# Designing a minibinder against a GIY-YIG domain-containing protein

The target is a GIY-YIG domain-containing protein from Petrotogaceae.

Target sequence: MNTGSYILLIKVKDDFEIDIRHRKVLIKEGLYAYIGSAMKNLHQRVGRHLTFKEKQNKQHWHIDKILEKEESQIIFVSMVPSLNRLEERISKKFSLSFDYIENFGSTDLRVKSNFYIIDDIDAFFQIIKTIVVKAQF

Starting binder sequence: MRATVYVRVTDDGREVIVIEAVVDGDVVILNLYVDDRGVLILIIRRRPRRRGEPLPENSRITEPEEALLESDENIERVRRFARVLFGE

Folding the sequences together gives this model.
């Protein structure tokens, strides 16, 4: 199955600024989680994120502004193959535990962000464990 | 949660730790590996349990098969991560 949702765990080694929707956003040193979906070519979409710095692909998403920075590095990926988009459901789990970067990601979702500040790595992996063990999280 | 753990090698030689467990009548299958860039990858799959398939709950957690493991450093990274997820 090459459709579904994914979670990127990103380490930011030093502060940097990005521009999204005509505002400057400070991204501080720390850990972040990005939640996305690909309803075709899931593995290729994740592969594009993993290789973004080296291949200098054309920017399409807000996450590309993070991934282009030398300060940022993907350190873990979770893929959740599914016929359904789980992006909103996953984001809601993260929003219960973590602060977020406002208005990051698609505007057609019923969440405030797809980019979360991970200040507790144990809590992050508890969400991953919930996705693993619960059929309907 | 009780799980069966083993190692699979892909056609291109990548070692993948596989963790299987039964959850609510489904089989959950986890693939964990480290990619060429050193990124830890987890794939979470779920399928209905097959008719007559033994319950992993009735099986003891087993050690991964070592026959095809070639990189001790990457194997240890993946095993540490599996311990984080499942408390093993």
């Amino acid at each position: 199955m090459n459709t579904g949702s994914y979670i990127l765990l990103i380490k930011v080694k030093d502060d940097f600024e990005i521009d999204i929707r005509h505002r400057k956003v400070l991204i501080k040193e720390g850990l972040y989680a990005y939640i996305g979906s690909a309803m075709k070519n899931l593995h290729q979409r994740v592969g594009r994120h993993l290789t973004f710095k080296e291949k200098q692909n054309k920017q399409h998403w807000h996450i590309d502004k993070i991934l282009e920075k030398e300060e940022s590095q993907i350190i873990f990926v979770s893929m959740v193959p599914s016929l359904n988009r789980l992006e909103e459901r996953i984001s809601k789990k993260f929003s219960l535990s973590f602060d977020y970067i406002e208005n990051f990601g698609s505007t057609d979702l019923r969440v405030k962000s797809n980019f979360y500040i991970i200040d507790d790595i144990d809590a992050f992996f508890q969400i991953i464990k919930t996705i693993v063990v619960k059929a309907q999280f | 949660m009780r799980a069966t753990v083993y190692v699979r090698v892909t056609d291109d030689g990548r070692e993948v730790i596989v963790i299987e467990a039964v959850v609510d009548g489904d089989v959950v299958i986890l693939n964990l590996y480290v990619d060429d860039r050193g990124v830890l990858i987890l794939i979470i799959r779920r399928r209905p349990r097959r008719r007559g398939e033994p319950l992993p709950e009735n099986s003891r957690i087993t050690e991964p098969e070592e026959a095809l493991l070639e990189s001790d450093e990457n194997i240890e990274r993946v095993r540490r991560f599996a311990r984080v997820l499942f408390g093993e």

All structures and binding outcomes here are computed predictions, and none has been checked by experiment.

## The pairing strand and the second helix

The first candidate carries L40->W/R77->L. In binder strand 4, L40 forms backbone hydrogen bonds with target I75 and V77 and touches F76; R77, in binder helix 2, has no lasting contact. Relative to the starting design, predicted affinity increases, and this candidate becomes the reference, the design to build on and compare against. W40 makes the same contacts as leucine, while L77 reaches target L9, I75, F76, I121 and F125. Covering this hydrophobic patch probably helps, although the mutations are not tested separately.

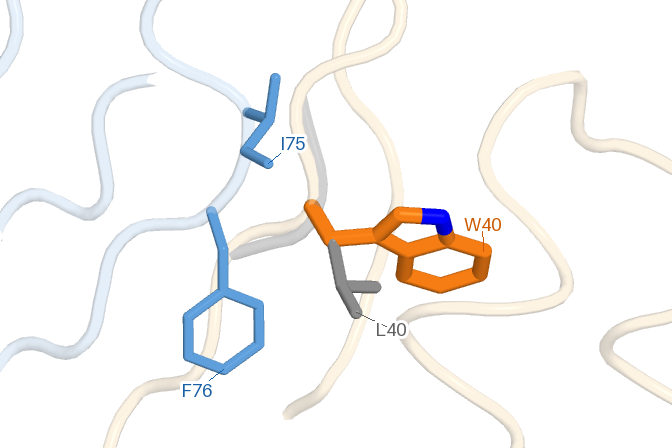
L40->W beside target I75 and F76, with the old side chain gray, the new one orange and target residues blue. Throughout, dashed lines are the polar contacts of just the one model drawn; the text goes by what most predictions agree on, which may be fewer bonds.

Next comes E15->N/V84->I. Binder E15, in strand 2, makes no stable contact, and V84, in helix 2, meets target F125, Q126 and K129. The predicted binding verdict is neutral, so the reference stays. I84 also reaches target D122, apparently to little effect.

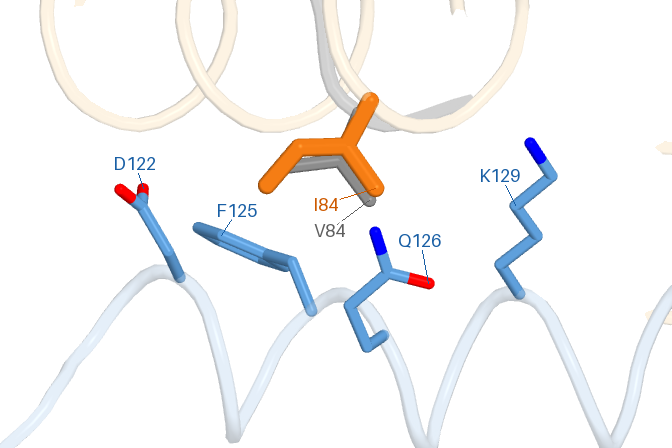
V84->I with target D122, F125, Q126 and K129.

In R45->F/F81->I, the strand 4 arginine only grazes target P81, while the helix 2 phenylalanine rests against target F125 and I128. This binder is predicted to engage less tightly than the reference. F45 settles against target P81, I81 trades target I128 for F76, and binder L42 and L77 lose some contacts. Disturbed packing may be responsible, but neither mutation can be singled out.

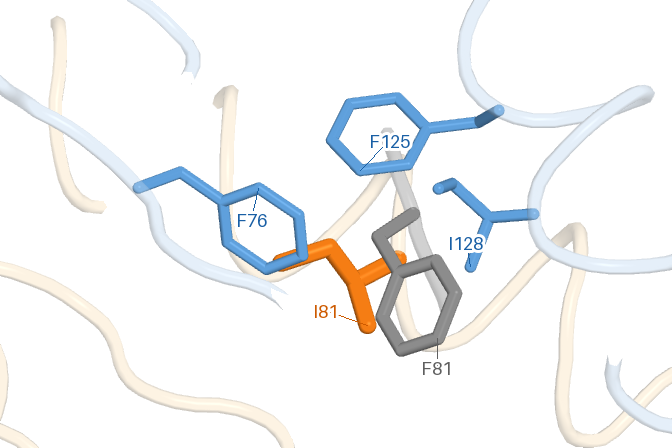
F81->I with target F76, F125 and I128.

L32->I/V84->I alters a strand 3 leucine that brushes target F76, along with the valine facing target F125, Q126 and K129. Modelled affinity decreases sharply. I84 retains only F125, and binder L77 loses target L9, I75 and I121. Since V84->I is tolerated alongside E15->N, the beta-branched I32 may be shifting the helix, alone or together with I84.

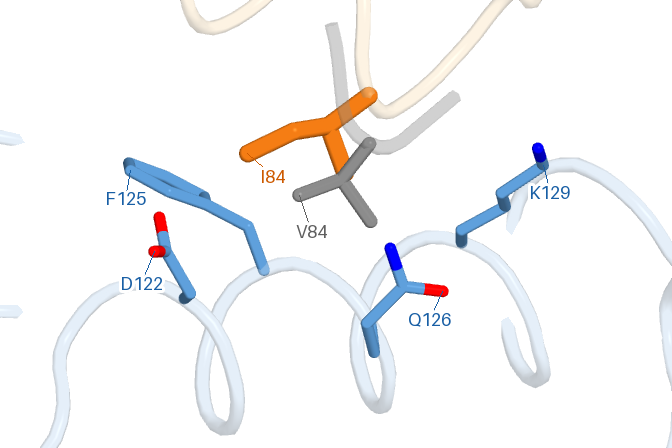
V84->I near target D122, F125, Q126 and K129.

W40->L/D72->P restores leucine where tryptophan touches target F76, and replaces a helix 2 aspartate that has no regular target partner. The computed verdict is favorable, and the new reference carries D72->P/R77->L. L40 keeps the strand pairing, P72 stays off the target, and L77 gives up target L9, I75 and I121 while holding F125. These contacts do not explain the gain; proline might help by restricting the binder's backbone.

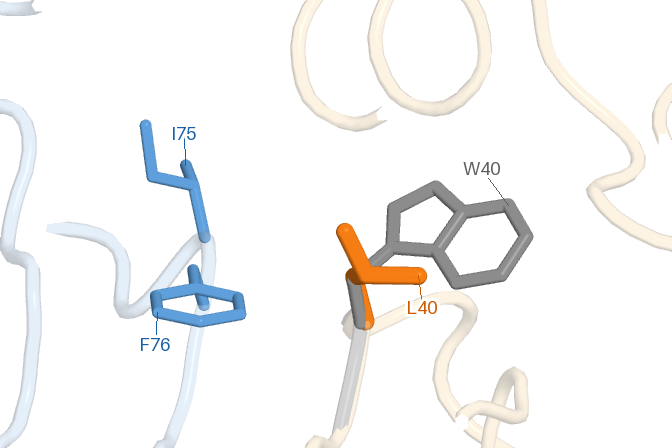
W40->L beside target I75 and F76.

## Strand 4, its leading loop and the neighboring helix

R37->M/F81->A replaces a loop arginine lying against target L50 and T51 and the ring that meets target F125 and I128. The binder is expected to engage about as tightly as the reference, which is kept. M37 skims target L50 and E54, A81 still touches target F125, and binder L85 gains target K129. A large ring at binder position 81 thus seems dispensable here.

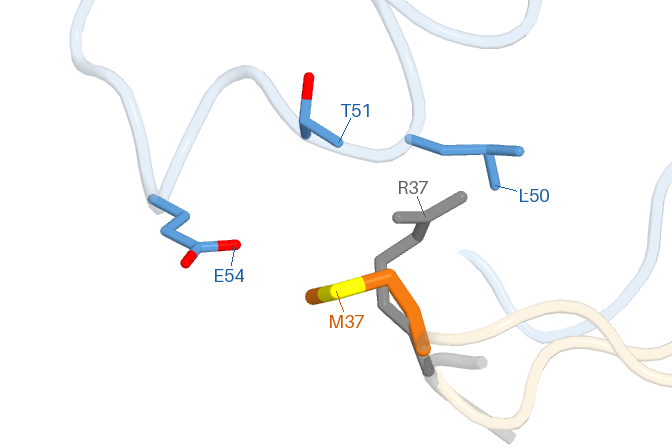
R37->M with target L50, T51 and E54.

R37->A/R46->E changes the same loop residue plus strand 4's R46, which hydrogen-bonds to the backbone of target V132 and V133 and touches A135. Predicted affinity falls far below the reference's. A37 loses contact and E46 merely brushes target M1. Glutamate cannot donate hydrogen bonds to backbone carbonyls, which makes it the likelier cause, given that R37->M is tolerated.

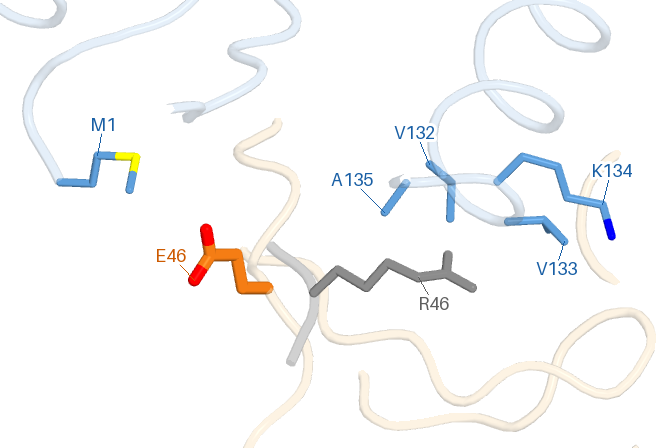
R46->E with target M1 and V132 through A135.

In I43->M/R80->M, strand 4's I43 contacts target M79 and P81, while helix 2's R80 lies along target I121 and F125 and forms a salt bridge with D122. The modelled verdict is neutral, and neither mutation is kept. M43 adds target H43; M80 preserves the nonpolar contacts without the salt bridge. That charge pair may contribute little, as is common near solvent.

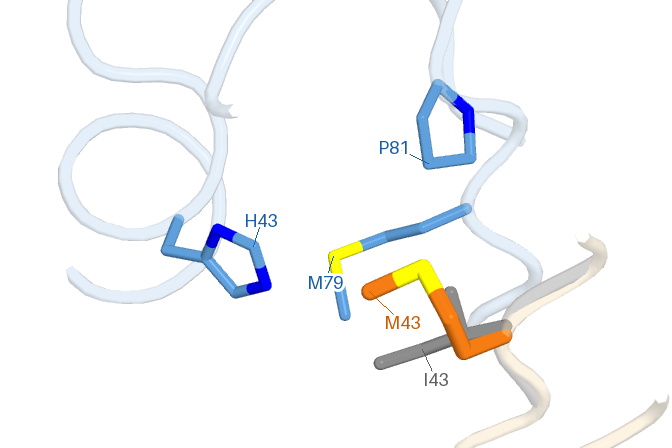
I43->M with target H43, M79 and P81.

V28->L/I44->Q concerns two neighbors of target V132: strand 3's V28 grazes it, and strand 4's I44 presses against it while pairing with the backbone of target M79. This binder is predicted to engage far less tightly than the reference. Both new side chains touch V132, but the pairing with M79 disappears, as do the hydrogen bonds from binder R46. Polar glutamine plausibly unsettles this end of the strand, though L28 may contribute.

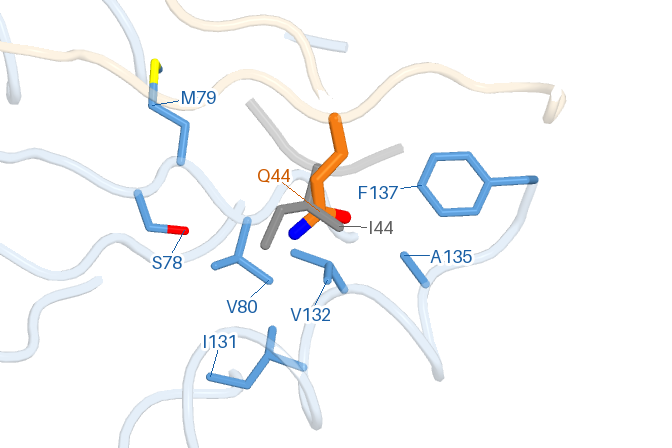
I44->Q among target residues including M79, V80, I131 and V132.

With S59->P/L77->E, the loop serine has no persistent contact, and the helix leucine touches target F125. Computed affinity decreases greatly. P59 remains uninvolved, and E77 only skims target I75 and F125. A carboxylate is probably costly beside this hydrophobic patch, although proline could also affect the fold.

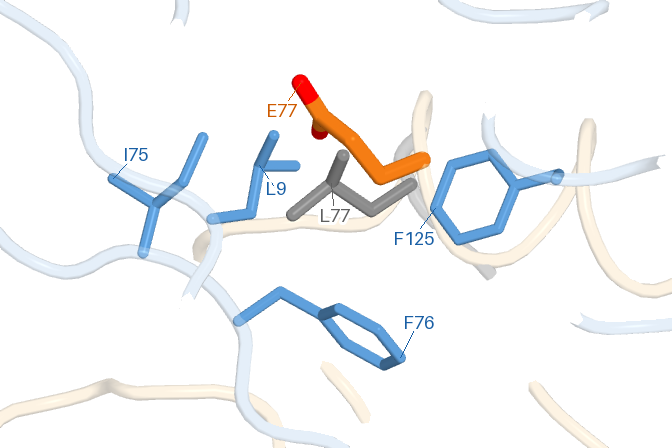
L77->E with target L9, I75, F76 and F125.

I44->Y/L85->E replaces a strand 4 and a helix 2 residue that both lean on target V132. The predicted verdict is strongly unfavorable. Y44 keeps V132 and the pairing with target M79, but E85 leaves V132 for a glancing contact with target K129. Binder R46 also loses its hydrogen bond to V132. Tyrosine's bulk, glutamate's charge or both may disrupt this nonpolar cluster.

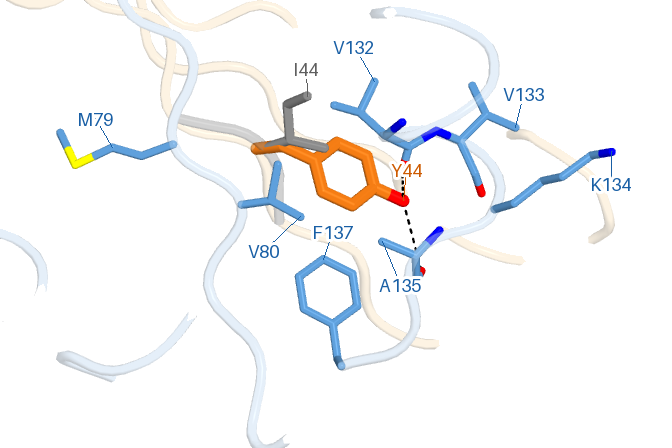
I44->Y among target residues including M79, V80, V132 and A135.

## The end of helix 2 and the flanks of the strand

In V84->T/G87->W, V84 contacts target D122, F125, Q126 and K129, and the binder's loop residue G87 just reaches K129. Modelled binding is about as tight as for the reference, which stays. T84 keeps all of these but D122, and W87 makes a backbone hydrogen bond to K129. Threonine resembles valine in shape, and the indole seems to find no surface to cover.

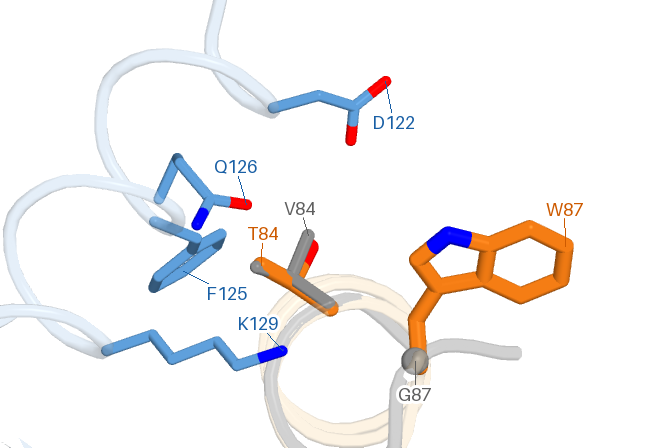
V84->T/G87->W with target D122, F125, Q126 and K129.

I43->V/V84->I shortens the side chain over target M79 and P81 and lengthens the one facing the target helix around F125. Predicted affinity is maintained, leaving the reference unchanged. Both positions keep their partners, suggesting that each tolerates a small change in aliphatic size.

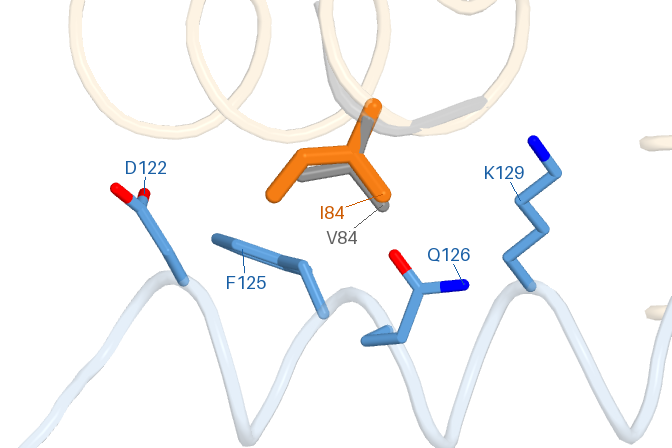
V84->I against target D122, F125, Q126 and K129.

I41->Y/R80->N changes a strand 4 residue touching target V77 and the arginine bridging to target D122. The computed verdict is neutral, so neither is adopted. Y41 spreads across target V46, L50, V77 and M79, while binder V39 loses target I74 and I75. N80 retains only target F125, and binder R83 takes over the salt bridge. Gains and losses may cancel.

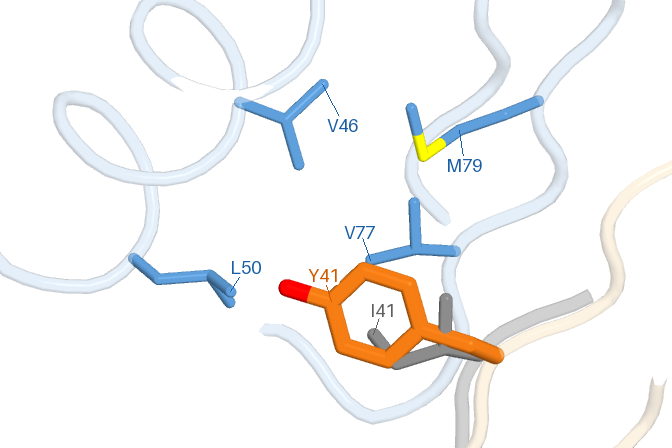
I41->Y with target V46, L50, V77 and M79.

R37->H/G87->W alters two loop residues, the first against target L50 and T51, the second grazing target K129. This binder is expected to hold about as tightly as the reference and does not replace it. H37 keeps T51, and W87 again bonds to K129 through the backbone. Both positions appear peripheral.

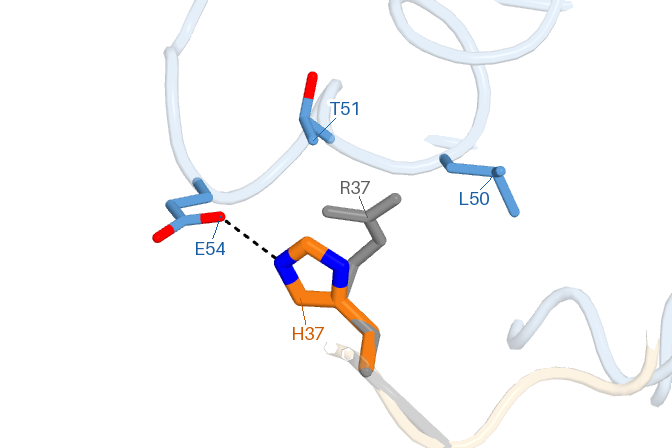
R37->H with target L50, T51 and E54.

## The hydrophobic center and its rim

R37->A/L42->K trims the arginine beside target L50 and T51 and replaces strand 4's L42, which touches target F76 and S78 and pairs with V77 and M79. Predicted affinity drops steeply from the reference's. K42 contacts only M79, and the binder shifts: its I41 now pairs with target V77, and A37 bonds through the backbone to target Q73. The strand probably slips to avoid burying lysine's charge.

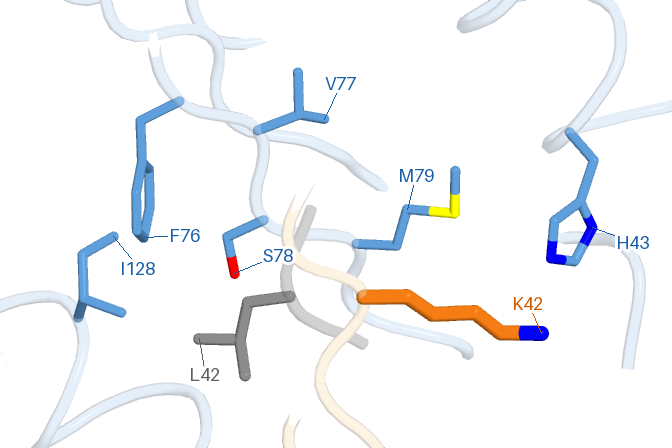
L42->K with target H43, F76, V77, S78, M79 and I128.

L77->G/F81->N removes two helix 2 side chains that meet target F125, with F81 also reaching target I128. The modelled verdict is strongly unfavorable. Neither replacement holds a contact, and binder R80 loses target I121 and D122. Lost hydrophobic surface is the likely cause, perhaps compounded by glycine weakening the helix.

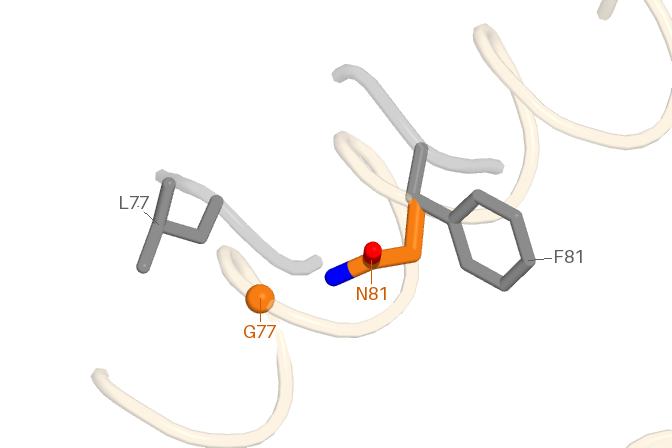
L77->G/F81->N with the old binder overlaid on the new pose and no target residue close enough to draw.

R37->S/R46->W replaces the arginine at target L50 and T51 and the one bonding to the backbone of target V132 and V133. The binder is predicted to engage about as tightly as the reference, which is retained. S37 leaves the interface, whereas W46 lies against target V80, I131, V132 and K134 and still hydrogen-bonds to V132. Unlike glutamate, tryptophan is a donor, so hydrogen bonding and packing may matter more here than positive charge.

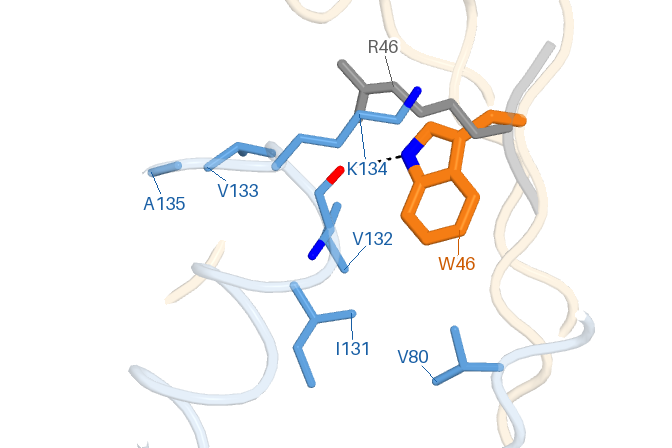
R46->W with target V80 and I131 through A135.

I41->L/L42->I swaps isomers in strand 4, where I41 touches target V77 and L42 touches target F76 and S78. Computed affinity is maintained, and the reference stands. L41 still meets V77, and I42 loses S78 but keeps F76 and its own backbone pairing. Hydrophobic character seems to matter more than exact branching.

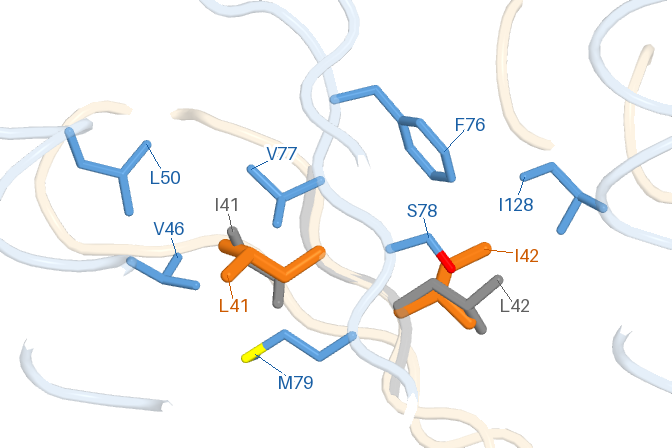
I41->L/L42->I among target residues including F76, V77, S78 and M79.

## The interface as a whole

The best design is the fifth candidate, which differs from the start by D72->P/R77->L. Its interface is modelled with confidence, and its predicted binding is far better than the starting design's.

Final binder sequence: MRATVYVRVTDDGREVIVIEAVVDGDVVILNLYVDDRGVLILIIRRRPRRRGEPLPENSRITEPEEALLESPENIELVRRFARVLFGE

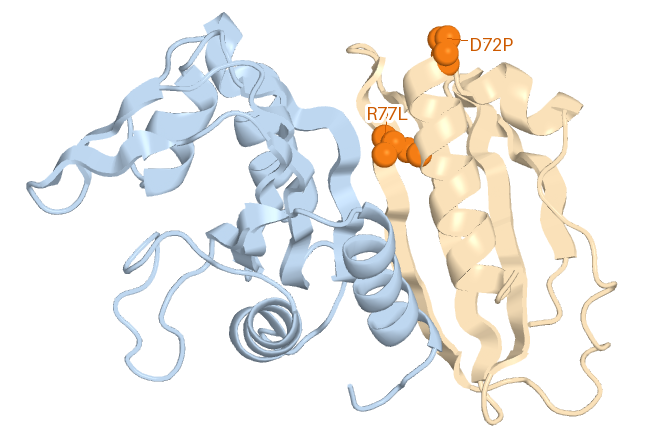
The final complex, with the target pale blue, the binder pale orange and the side chains from D72->P/R77->L as orange spheres.

The predictions favor a binder whose strand 4 pairs, through positions 40, 42 and 44, with the backbone of target I75, V77 and M79. Leucine suffices at binder position 40, leucine or isoleucine suits 42, and isoleucine suits 44. Position 46 does well with arginine or tryptophan, both able to donate a hydrogen bond to the backbone of target V132.

On binder helix 2, they favor nonpolar cover for target F125 and V132: leucine at 77 and 85, a nonpolar residue at 81 and a roughly valine-sized one at 84. Proline at 72 accompanies a predicted gain without touching the target. Binder positions 37, 41, 43, 80 and 87 accept substitutions with no evident benefit.

The predictions argue against charge at binder positions 42, 77 and 85, glutamate at 46, glutamine or tyrosine at 44, and stripping 77 and 81 together. L32->I and the pair R45->F/F81->I also deserve caution. Each warning is inferred from paired mutations, but together they suggest keeping the strand in register and the hydrophobic surface beside it covered.